User: The target is a DUF192 domain-containing protein: MQLVHENRPIASTVEFADSFFEQSRGLMFRRSVPDDYALVFRFDEAERRSLHMLFVPFPIDALWIVDGEVTKHARLSGWTGLGWGTADTIVELPAGAADGVEEGDSVELVE

The starting antibody Fv, numbered sequentially along each chain, is: VH: QITLKESGPTLVKPTQTLTLTCTVSGFSLTRNNVHWIRQPPGKALEWLGVIIEDGVKLYNAAFMSRLTITKDNSKNQVVLTMNNMDPVDTATYYCARNHMERAALAYWGQGTLVTVSS VL: DIQMTQSPSSLSASVGDRVTITCKASQDIYNYLAWYQQKPGKAPKLLIYDATNRATGVPDRFSGSGYGTDFTFTISSLQPEDIATYFCQQHHATPFTFGQGTKLEIK

Predicted starting complex, target first:
């Protein structure tokens, strides 16, 4: 399973936060993640959704996605970051991993 | 139409607790963030904190020890509580909502001046 | 905390003049910068978000530029109704700090 942008893998270690508890925890209390990592949040409906970085001590790249299309890209600071966007899917990656991904671009999961 | 309106006391004595209520209309607190900001007379705006849609609160560390933000989604109310008020806390207090897709503060209440004086 | 240093602190200009205000961040804030207008006794009004984008209903004479730490706000042709104090704010990291403001007066 890979997360792909413009035929380039941007993550090869993909986890899903599918349950309410997994989504509430996110990356909290982790010290780091692998360079090729993505945490994917999937929701039933596209809605405006906040991401906070409480208890996340490292920066991330965050993508808000509707129907496979990026609506928002943000670099979020460890501890103090707060982002906002419309999404049916959110992807959290290590800082730098989404460099070159722009709003309006397609991003997809590929086996 | 999106509106925010601050209400509460305009005069507080030193050491007392300030409680301000932000009443919102035109949007749901289950889907949106509300920020508190203050402005001492003739000085810069100071960001105090935010409560996000799921109830998580982020506070300015300078105020964290005496600041609480809560909300009641069904009443469309966000409440600021600030303990141990001091004359230096005299300011206009605003509630605000961020832009639709950005953190910039697009919607502001009219503000309420709170004077802290014996 | 990210400090926002705004200059000048005040300025006077004539109707029709080009006005420029600068804002410097103490660290990289990318394009996460907003500009506000505040008239006496009123709440701030958002003019520019993400450094360069005009908010809905904001006239074309208002513009912003910059990335990283150095940002500029410009009024291309000053109008009488533009008398106000102008603030920058970073929205990259909490606390979302503001500049001290620039008081703009018309000669």
């Amino acid at each position: 399973m890979q997360l792909v942008h413009e035929n380039r893998p941007i993550a090869s270690t993909v986890e899903f936060a599918d349950s309410f508890f997994e989504q509430s925890r996110g990356l909290m209390f982790r010290r780091s993640v692998p360079d090729d990592y993505a945490l994917v949040f999937r929701f039933d409906e596209a809605e405006r959704r906040s991401l906070h970085m409480l208890f996340v001590p490292f920066p991330i790249d965050a993508l808000w996605i509707v129907d496979g299309e990026v609506t928002k890209h943000a670099r979020l600071s460890g501890w103090t970051g707060l982002g906002w966007g419309t999404a049916d899917t959110i992807v959290e990656l290590p800082a730098g991993a989404a460099d070159g991904v722009e709003e309006g671009d397609s991003v997809e999961l590929v086996e | 139409q999106i509106t925010l309106k601050e209400s509460g006391p305009t005069l507080v004595k030193p050491t007392q607790t300030l409680t301000l209520t932000c009443t919102v209309s035109g949007f749901s607190l289950t889907r949106n963030n509300v920020h508190w900001i203050r402005q001492p007379p003739g000085k810069a705006l100071e960001w105090l904190g935010v409560i996000i849609e799921d109830g998580v609160k982020l506070y300015n560390a300078a105020f964290m020890s005496r600041l609480t933000i809560t909300k009641d989604n069904s009443k469309n109310q966000v409440v600021l509580t600030m303990n141990n008020m001091d004359p230096v806390d005299t300011a206009t207090y605003y509630c605000a909502r961020n832009h639709m897709e950005r953190a910039a503060l697009a919607y502001w209440g009219q503000g309420t001046l709170v004077t802290v004086s014996s | 905390d990210i400090q926002m240093t705004q200059s000048p602190s005040s300025l006077s200009a004539s109707v029709g003049d080009r006005v420029t205000i600068t804002c410097k961040a103490s660290q990289d804030i990318y394009n996460y910068l907003a500009w506000y207008q505040q008239k006496p006794g009123k709440a701030p009004k958002l003019l520019i978000y993400d450094a360069t984008n005009r908010a809905t209903g904001v006239p074309d004479r208002f513009s912003g530029s910059g990335y990283g730490t150095d940002f500029t706000f410009t009024i291309s042709s000053l109008q009488p109704e533009d008398i106000a104090t102008y603030f920058c704010q970073q929205h990259h990291a909490t606390p979302f700090t503001f500049g001290q403001g620039t008081k703009l007066e018309i000669k």

Model: All structures and outcomes here are computed predictions, not laboratory measurements.

User: VH Arg102 forms a salt bridge with target Glu103 but lies against the positively charged target Lys72. What is the binding outcome of VH p.Arg102Lys?

Model: No meaningful shift is predicted. Lysine loses the bridge and the packing, and still puts a positive charge near target Lys72.

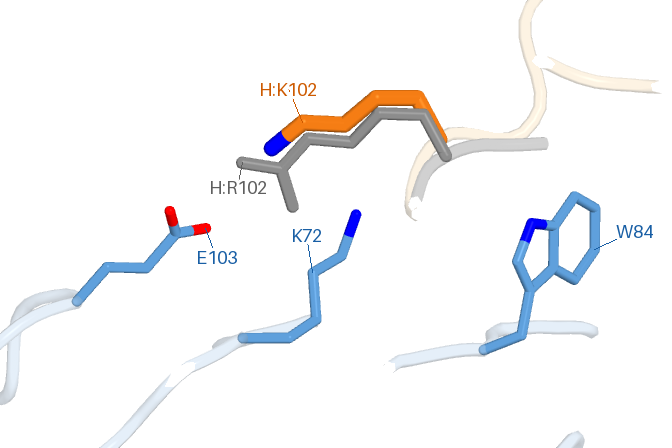
VH p.Arg102Lys, with the old side chain gray, the new one orange, and target Lys72, Trp84 and Glu103 blue. Throughout, dashed lines are the polar contacts of just the one model drawn; the description keeps to bonds found in a majority of the models.

User: VL Thr94 makes two hydrogen bonds to the backbone of target Thr80. Is VL p.Thr94His better, worse or tied?

Model: A predicted tie. Histidine keeps the backbone-to-backbone bond and trades the other for packing on target Thr80, which may compensate.

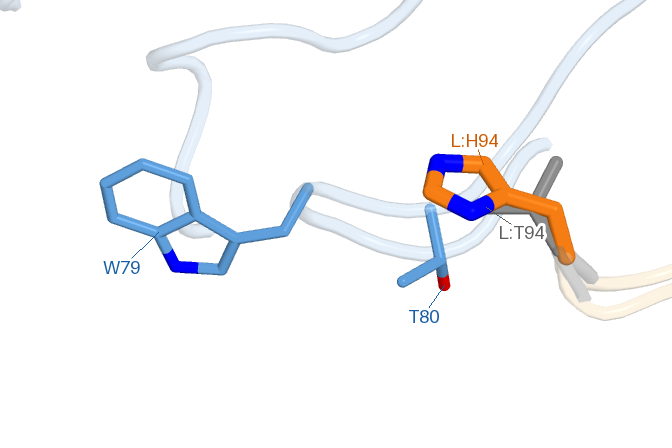
VL p.Thr94His beside target Trp79 and Thr80.

User: Back at the arginine next to target Lys72 and Glu103, does VH p.Arg102Ser enhance binding?

Model: Yes, predicted binding improves, and this mutant becomes the working design. Serine only grazes target Lys72 and Trp84, but VL Asp50 gains a salt bridge with target Lys72. VH Leu58 also meets target Leu82, and the VH His99 backbone bonds to target Trp84. Since lysine brings no gain, the likely benefit is removing positive charge beside target Lys72.

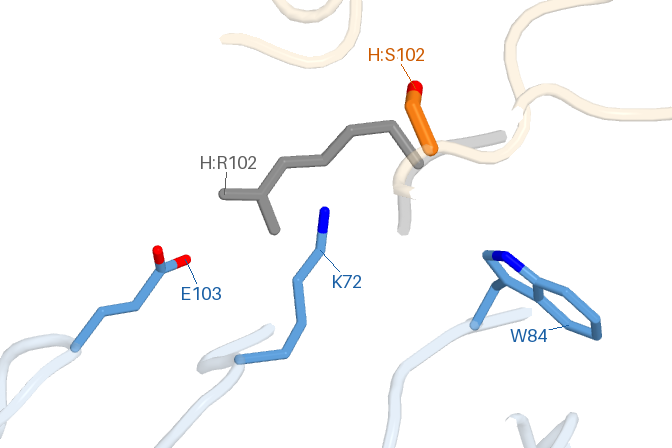
VH p.Arg102Ser with target Lys72, Trp84 and Glu103.

User: VL Tyr30 rests on target Arg75, and VL Thr94 bonds to target Thr80. Would VL p.Tyr30Lys + VL p.Thr94Glu be preferred over the working design?

Model: No, the working design is predicted to bind far better. The mutant cannot be placed reliably on the target, so there are no contacts to interpret. Lysine might repel target Arg75, and glutamate might sit poorly by the target backbone, but their effects are not separated.

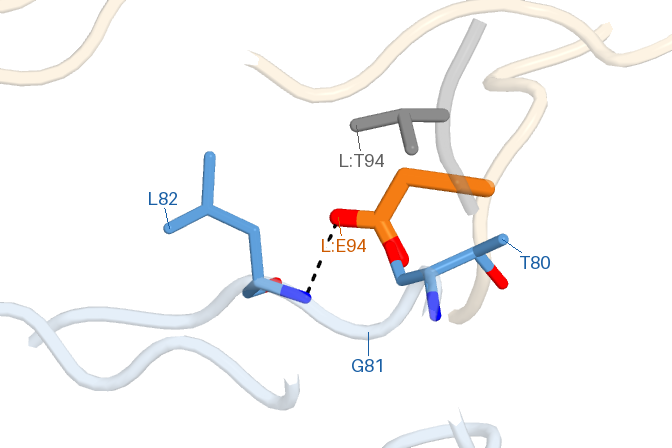
VL p.Thr94Glu with target Thr80, Gly81 and Leu82.

User: VH Asn33 hydrogen-bonds to target Ser50 and touches target Trp84. Is binding increased, decreased or unchanged by VH p.Asn33Tyr?

Model: Sharply decreased, in the prediction. Tyrosine contacts both residues, but VH Ile52 and Glu53 lose their packing against target Ser50, and VH Glu53 loses a hydrogen bond to it. The large ring probably makes its contacts at its neighbors' expense.

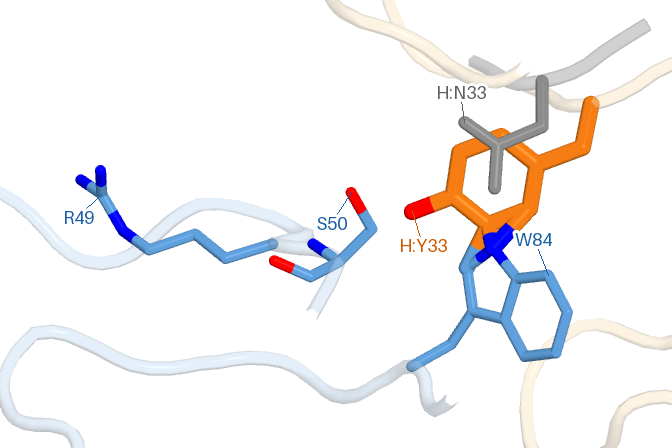
VH p.Asn33Tyr among target Arg49, Ser50 and Trp84.

User: VL His91 only brushes target Leu82. Is VL p.His91Ile a neutral change?

Model: Yes, it is predicted to be neutral. Isoleucine makes no consistent target contact, suggesting that this position contributes little.

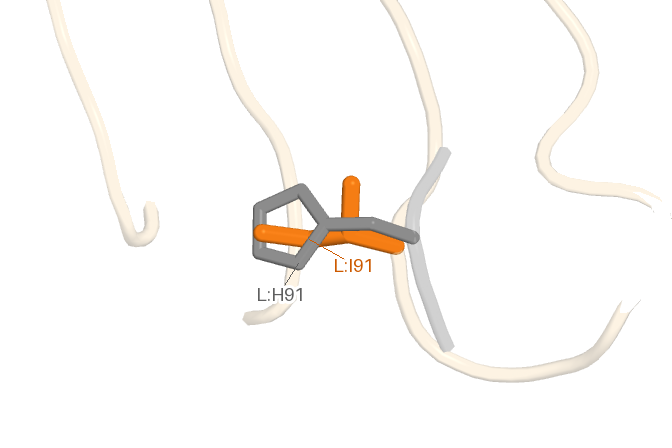
VL p.His91Ile, with no target residue near enough to show.

User: VH Arg31 forms a salt bridge with target Glu47. What does VH p.Arg31Asn do to binding?

Model: Computed binding hardly moves. Asparagine only skims target Glu47, Arg48 and Trp84, and VL His92 loses its hydrogen bond to target Ser77. Both that bond and the bridge appear dispensable.

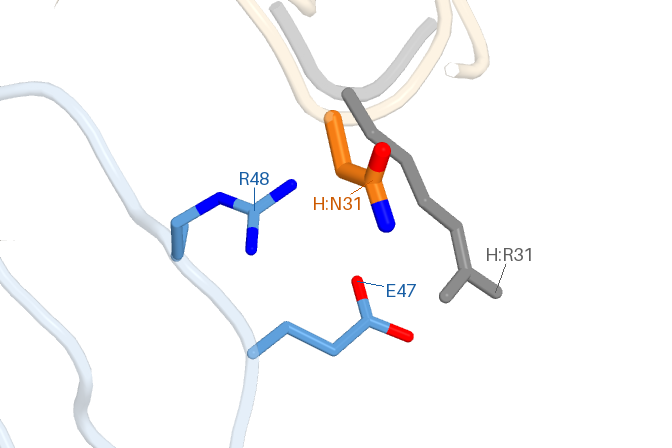
VH p.Arg31Asn near target Glu47 and Arg48.

User: Returning to the threonine bonded to target Thr80, would you tag VL p.Thr94Asp as better, worse or a tie?

Model: Far worse, by prediction, and no dependable bound arrangement emerges. Histidine is tolerated here in the starting design, so losing threonine is unlikely to be the whole cause. A carboxylate may be costly to strip of water beside the target's backbone carbonyls, which would also fit the glutamate-containing mutant.

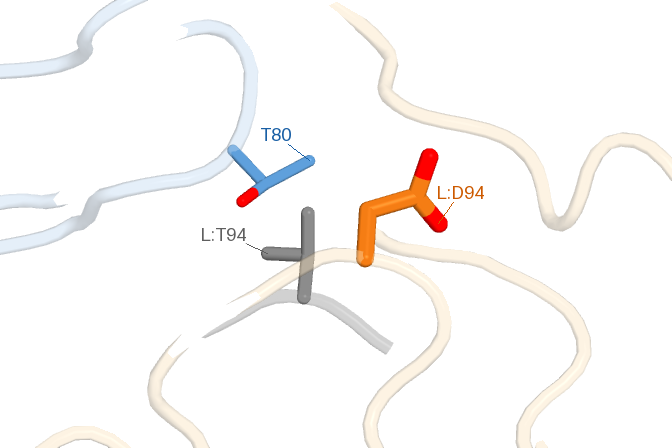
VL p.Thr94Asp beside target Thr80.

User: VH Glu101 hydrogen-bonds through its backbone to target Lys72. Does VH p.Glu101Asp strengthen binding?

Model: No, expected binding is about the same. The bond persists, presumably because it does not depend on side-chain length.

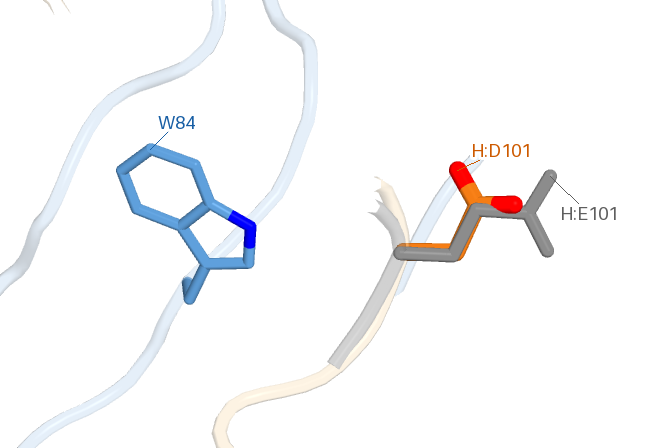
VH p.Glu101Asp near target Trp84.

User: Would VL p.Tyr30Ile, replacing the ring that lies against target Arg75, be preferred over the working design?

Model: No, neither is predicted to bind better. Isoleucine also leans on target Arg75, so an aromatic ring seems unnecessary.

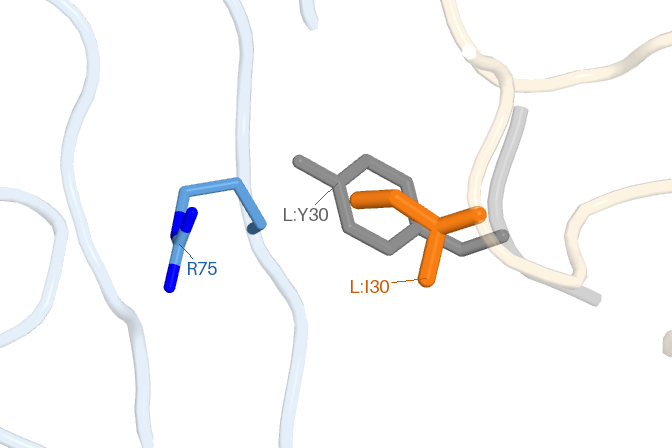
VL p.Tyr30Ile with target Arg75.

User: VH Glu53 packs against target Ser50 and hydrogen-bonds to it twice, while VH Val56 touches target His52. How would you classify VH p.Glu53Ala + VH p.Val56Leu?

Model: Predicted binding is greatly decreased. Alanine makes no lasting contact, and VH Ile52 also loses touch with target Ser50. Leucine keeps target His52 and reaches target Leu54. The lost hydrogen bonds are a plausible cause, though neither substitution is tested alone.

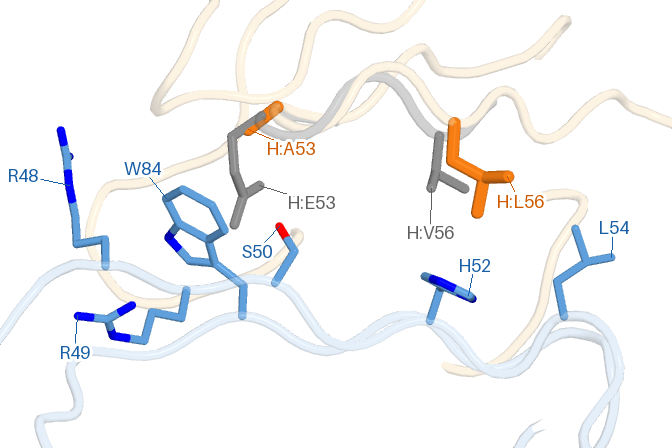
VH p.Glu53Ala + VH p.Val56Leu with target Arg48, Arg49, Ser50, His52, Leu54 and Trp84.

User: VH Met100 lies against target Arg48, and its backbone bonds to target Trp84. Is VH p.Met100Thr neutral?

Model: Yes, as modelled. Threonine preserves both contacts, so methionine's length appears unneeded.

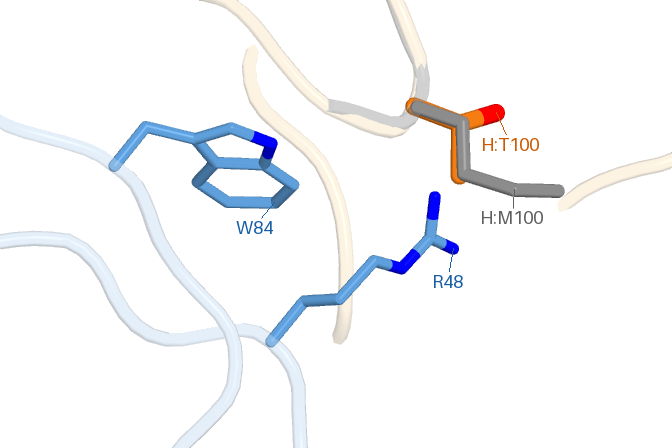
VH p.Met100Thr beside target Arg48 and Trp84.

User: VH Ala103 scarcely reaches target Trp84. What is the outcome of VH p.Ala103Met?

Model: A predicted improvement, and it joins VH Ser102 in the working design. Methionine packs against target Leu82 and Trp84. VH Leu58 gains contact with target His52, and VL Ala93 with target Thr80, although VH Asn33 loses its bond to target Ser50. The longer, flexible side chain probably covers a hydrophobic patch that alanine leaves open.

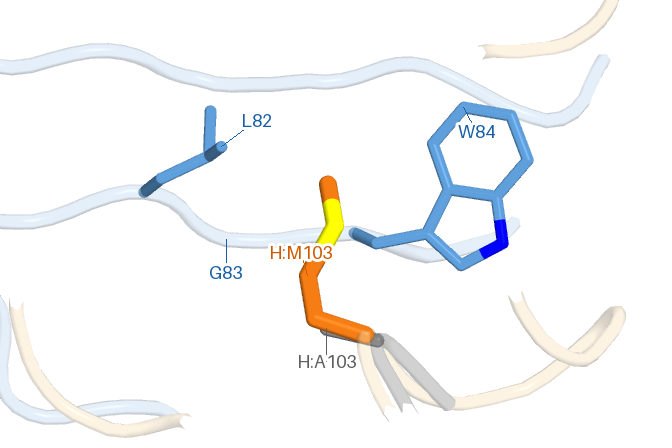
VH p.Ala103Met with target Leu82, Gly83 and Trp84.

User: VH Leu58 sits against target His52 and Leu54, and VL Thr94 still bonds to target Thr80. Is VH p.Leu58His + VL p.Thr94His better, worse or tied?

Model: Much worse in the prediction. VH His58 touches target His52 and Leu82 but not Leu54, and VH Val56 loses target His52. VL His94 keeps the backbone bond to target Thr80 and packs there. Its earlier tie points suspicion at the loss of nonpolar packing at VH 58, but that tie comes from a different background, so the combination could be responsible.

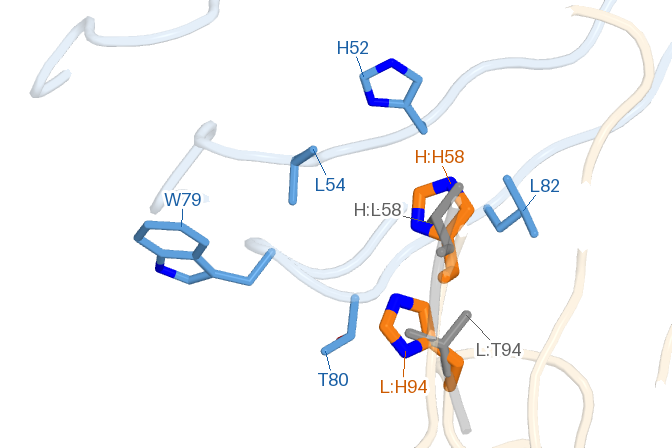
VH p.Leu58His + VL p.Thr94His with target His52, Leu54, Trp79, Thr80 and Leu82.

User: VH Met100 contacts target Arg48 and Trp84, while VL Tyr32 lightly touches target His73, Ala74 and Arg75. Does VH p.Met100Asp + VL p.Tyr32Glu enhance binding?

Model: Yes, predicted binding improves, and both substitutions are kept. Aspartate retains methionine's contacts and adds a salt bridge with target Arg48, while glutamate has no persistent target contact. The new charge pair could explain the gain, given the tie with uncharged threonine, but neither substitution can be credited alone.

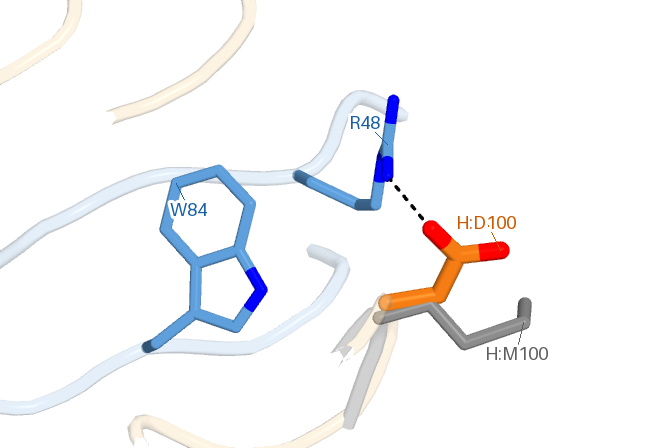
VH p.Met100Asp beside target Arg48 and Trp84.

User: Which design is best overall?

Model: The one carrying VH p.Met100Asp + VH p.Arg102Ser + VH p.Ala103Met + VL p.Tyr32Glu, predicted to bind far better than the start: VH: QITLKESGPTLVKPTQTLTLTCTVSGFSLTRNNVHWIRQPPGKALEWLGVIIEDGVKLYNAAFMSRLTITKDNSKNQVVLTMNNMDPVDTATYYCARNHDESMALAYWGQGTLVTVSS VL: DIQMTQSPSSLSASVGDRVTITCKASQDIYNELAWYQQKPGKAPKLLIYDATNRATGVPDRFSGSGYGTDFTFTISSLQPEDIATYFCQQHHATPFTFGQGTKLEIK

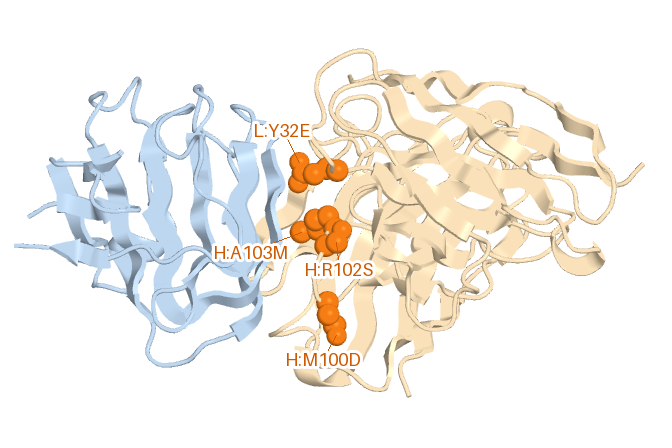
The final complex, with the target pale blue, the binder pale orange, and side chains that differ from the start as orange spheres.

User: What does this target want from a binder?

Model: The predictions favor a long nonpolar side chain at VH 103 against target Leu82 and Trp84, and a small uncharged one at VH 102, leaving target Lys72 to pair with VL Asp50. They also favor aspartate at VH 100 by target Arg48, at least alongside VL Glu32.

They support keeping VL Thr94 on the backbone of target Thr80 and, on the less direct evidence of paired substitutions, VH Glu53 bonded to target Ser50 and VH Leu58 against target His52 and Leu54. VH 31 and 101 and VL 30 and 91 each tolerate the single substitution tried. The predictions argue against positive charge at VH 102, a bulky ring at VH 33 and an acidic side chain at VL 94.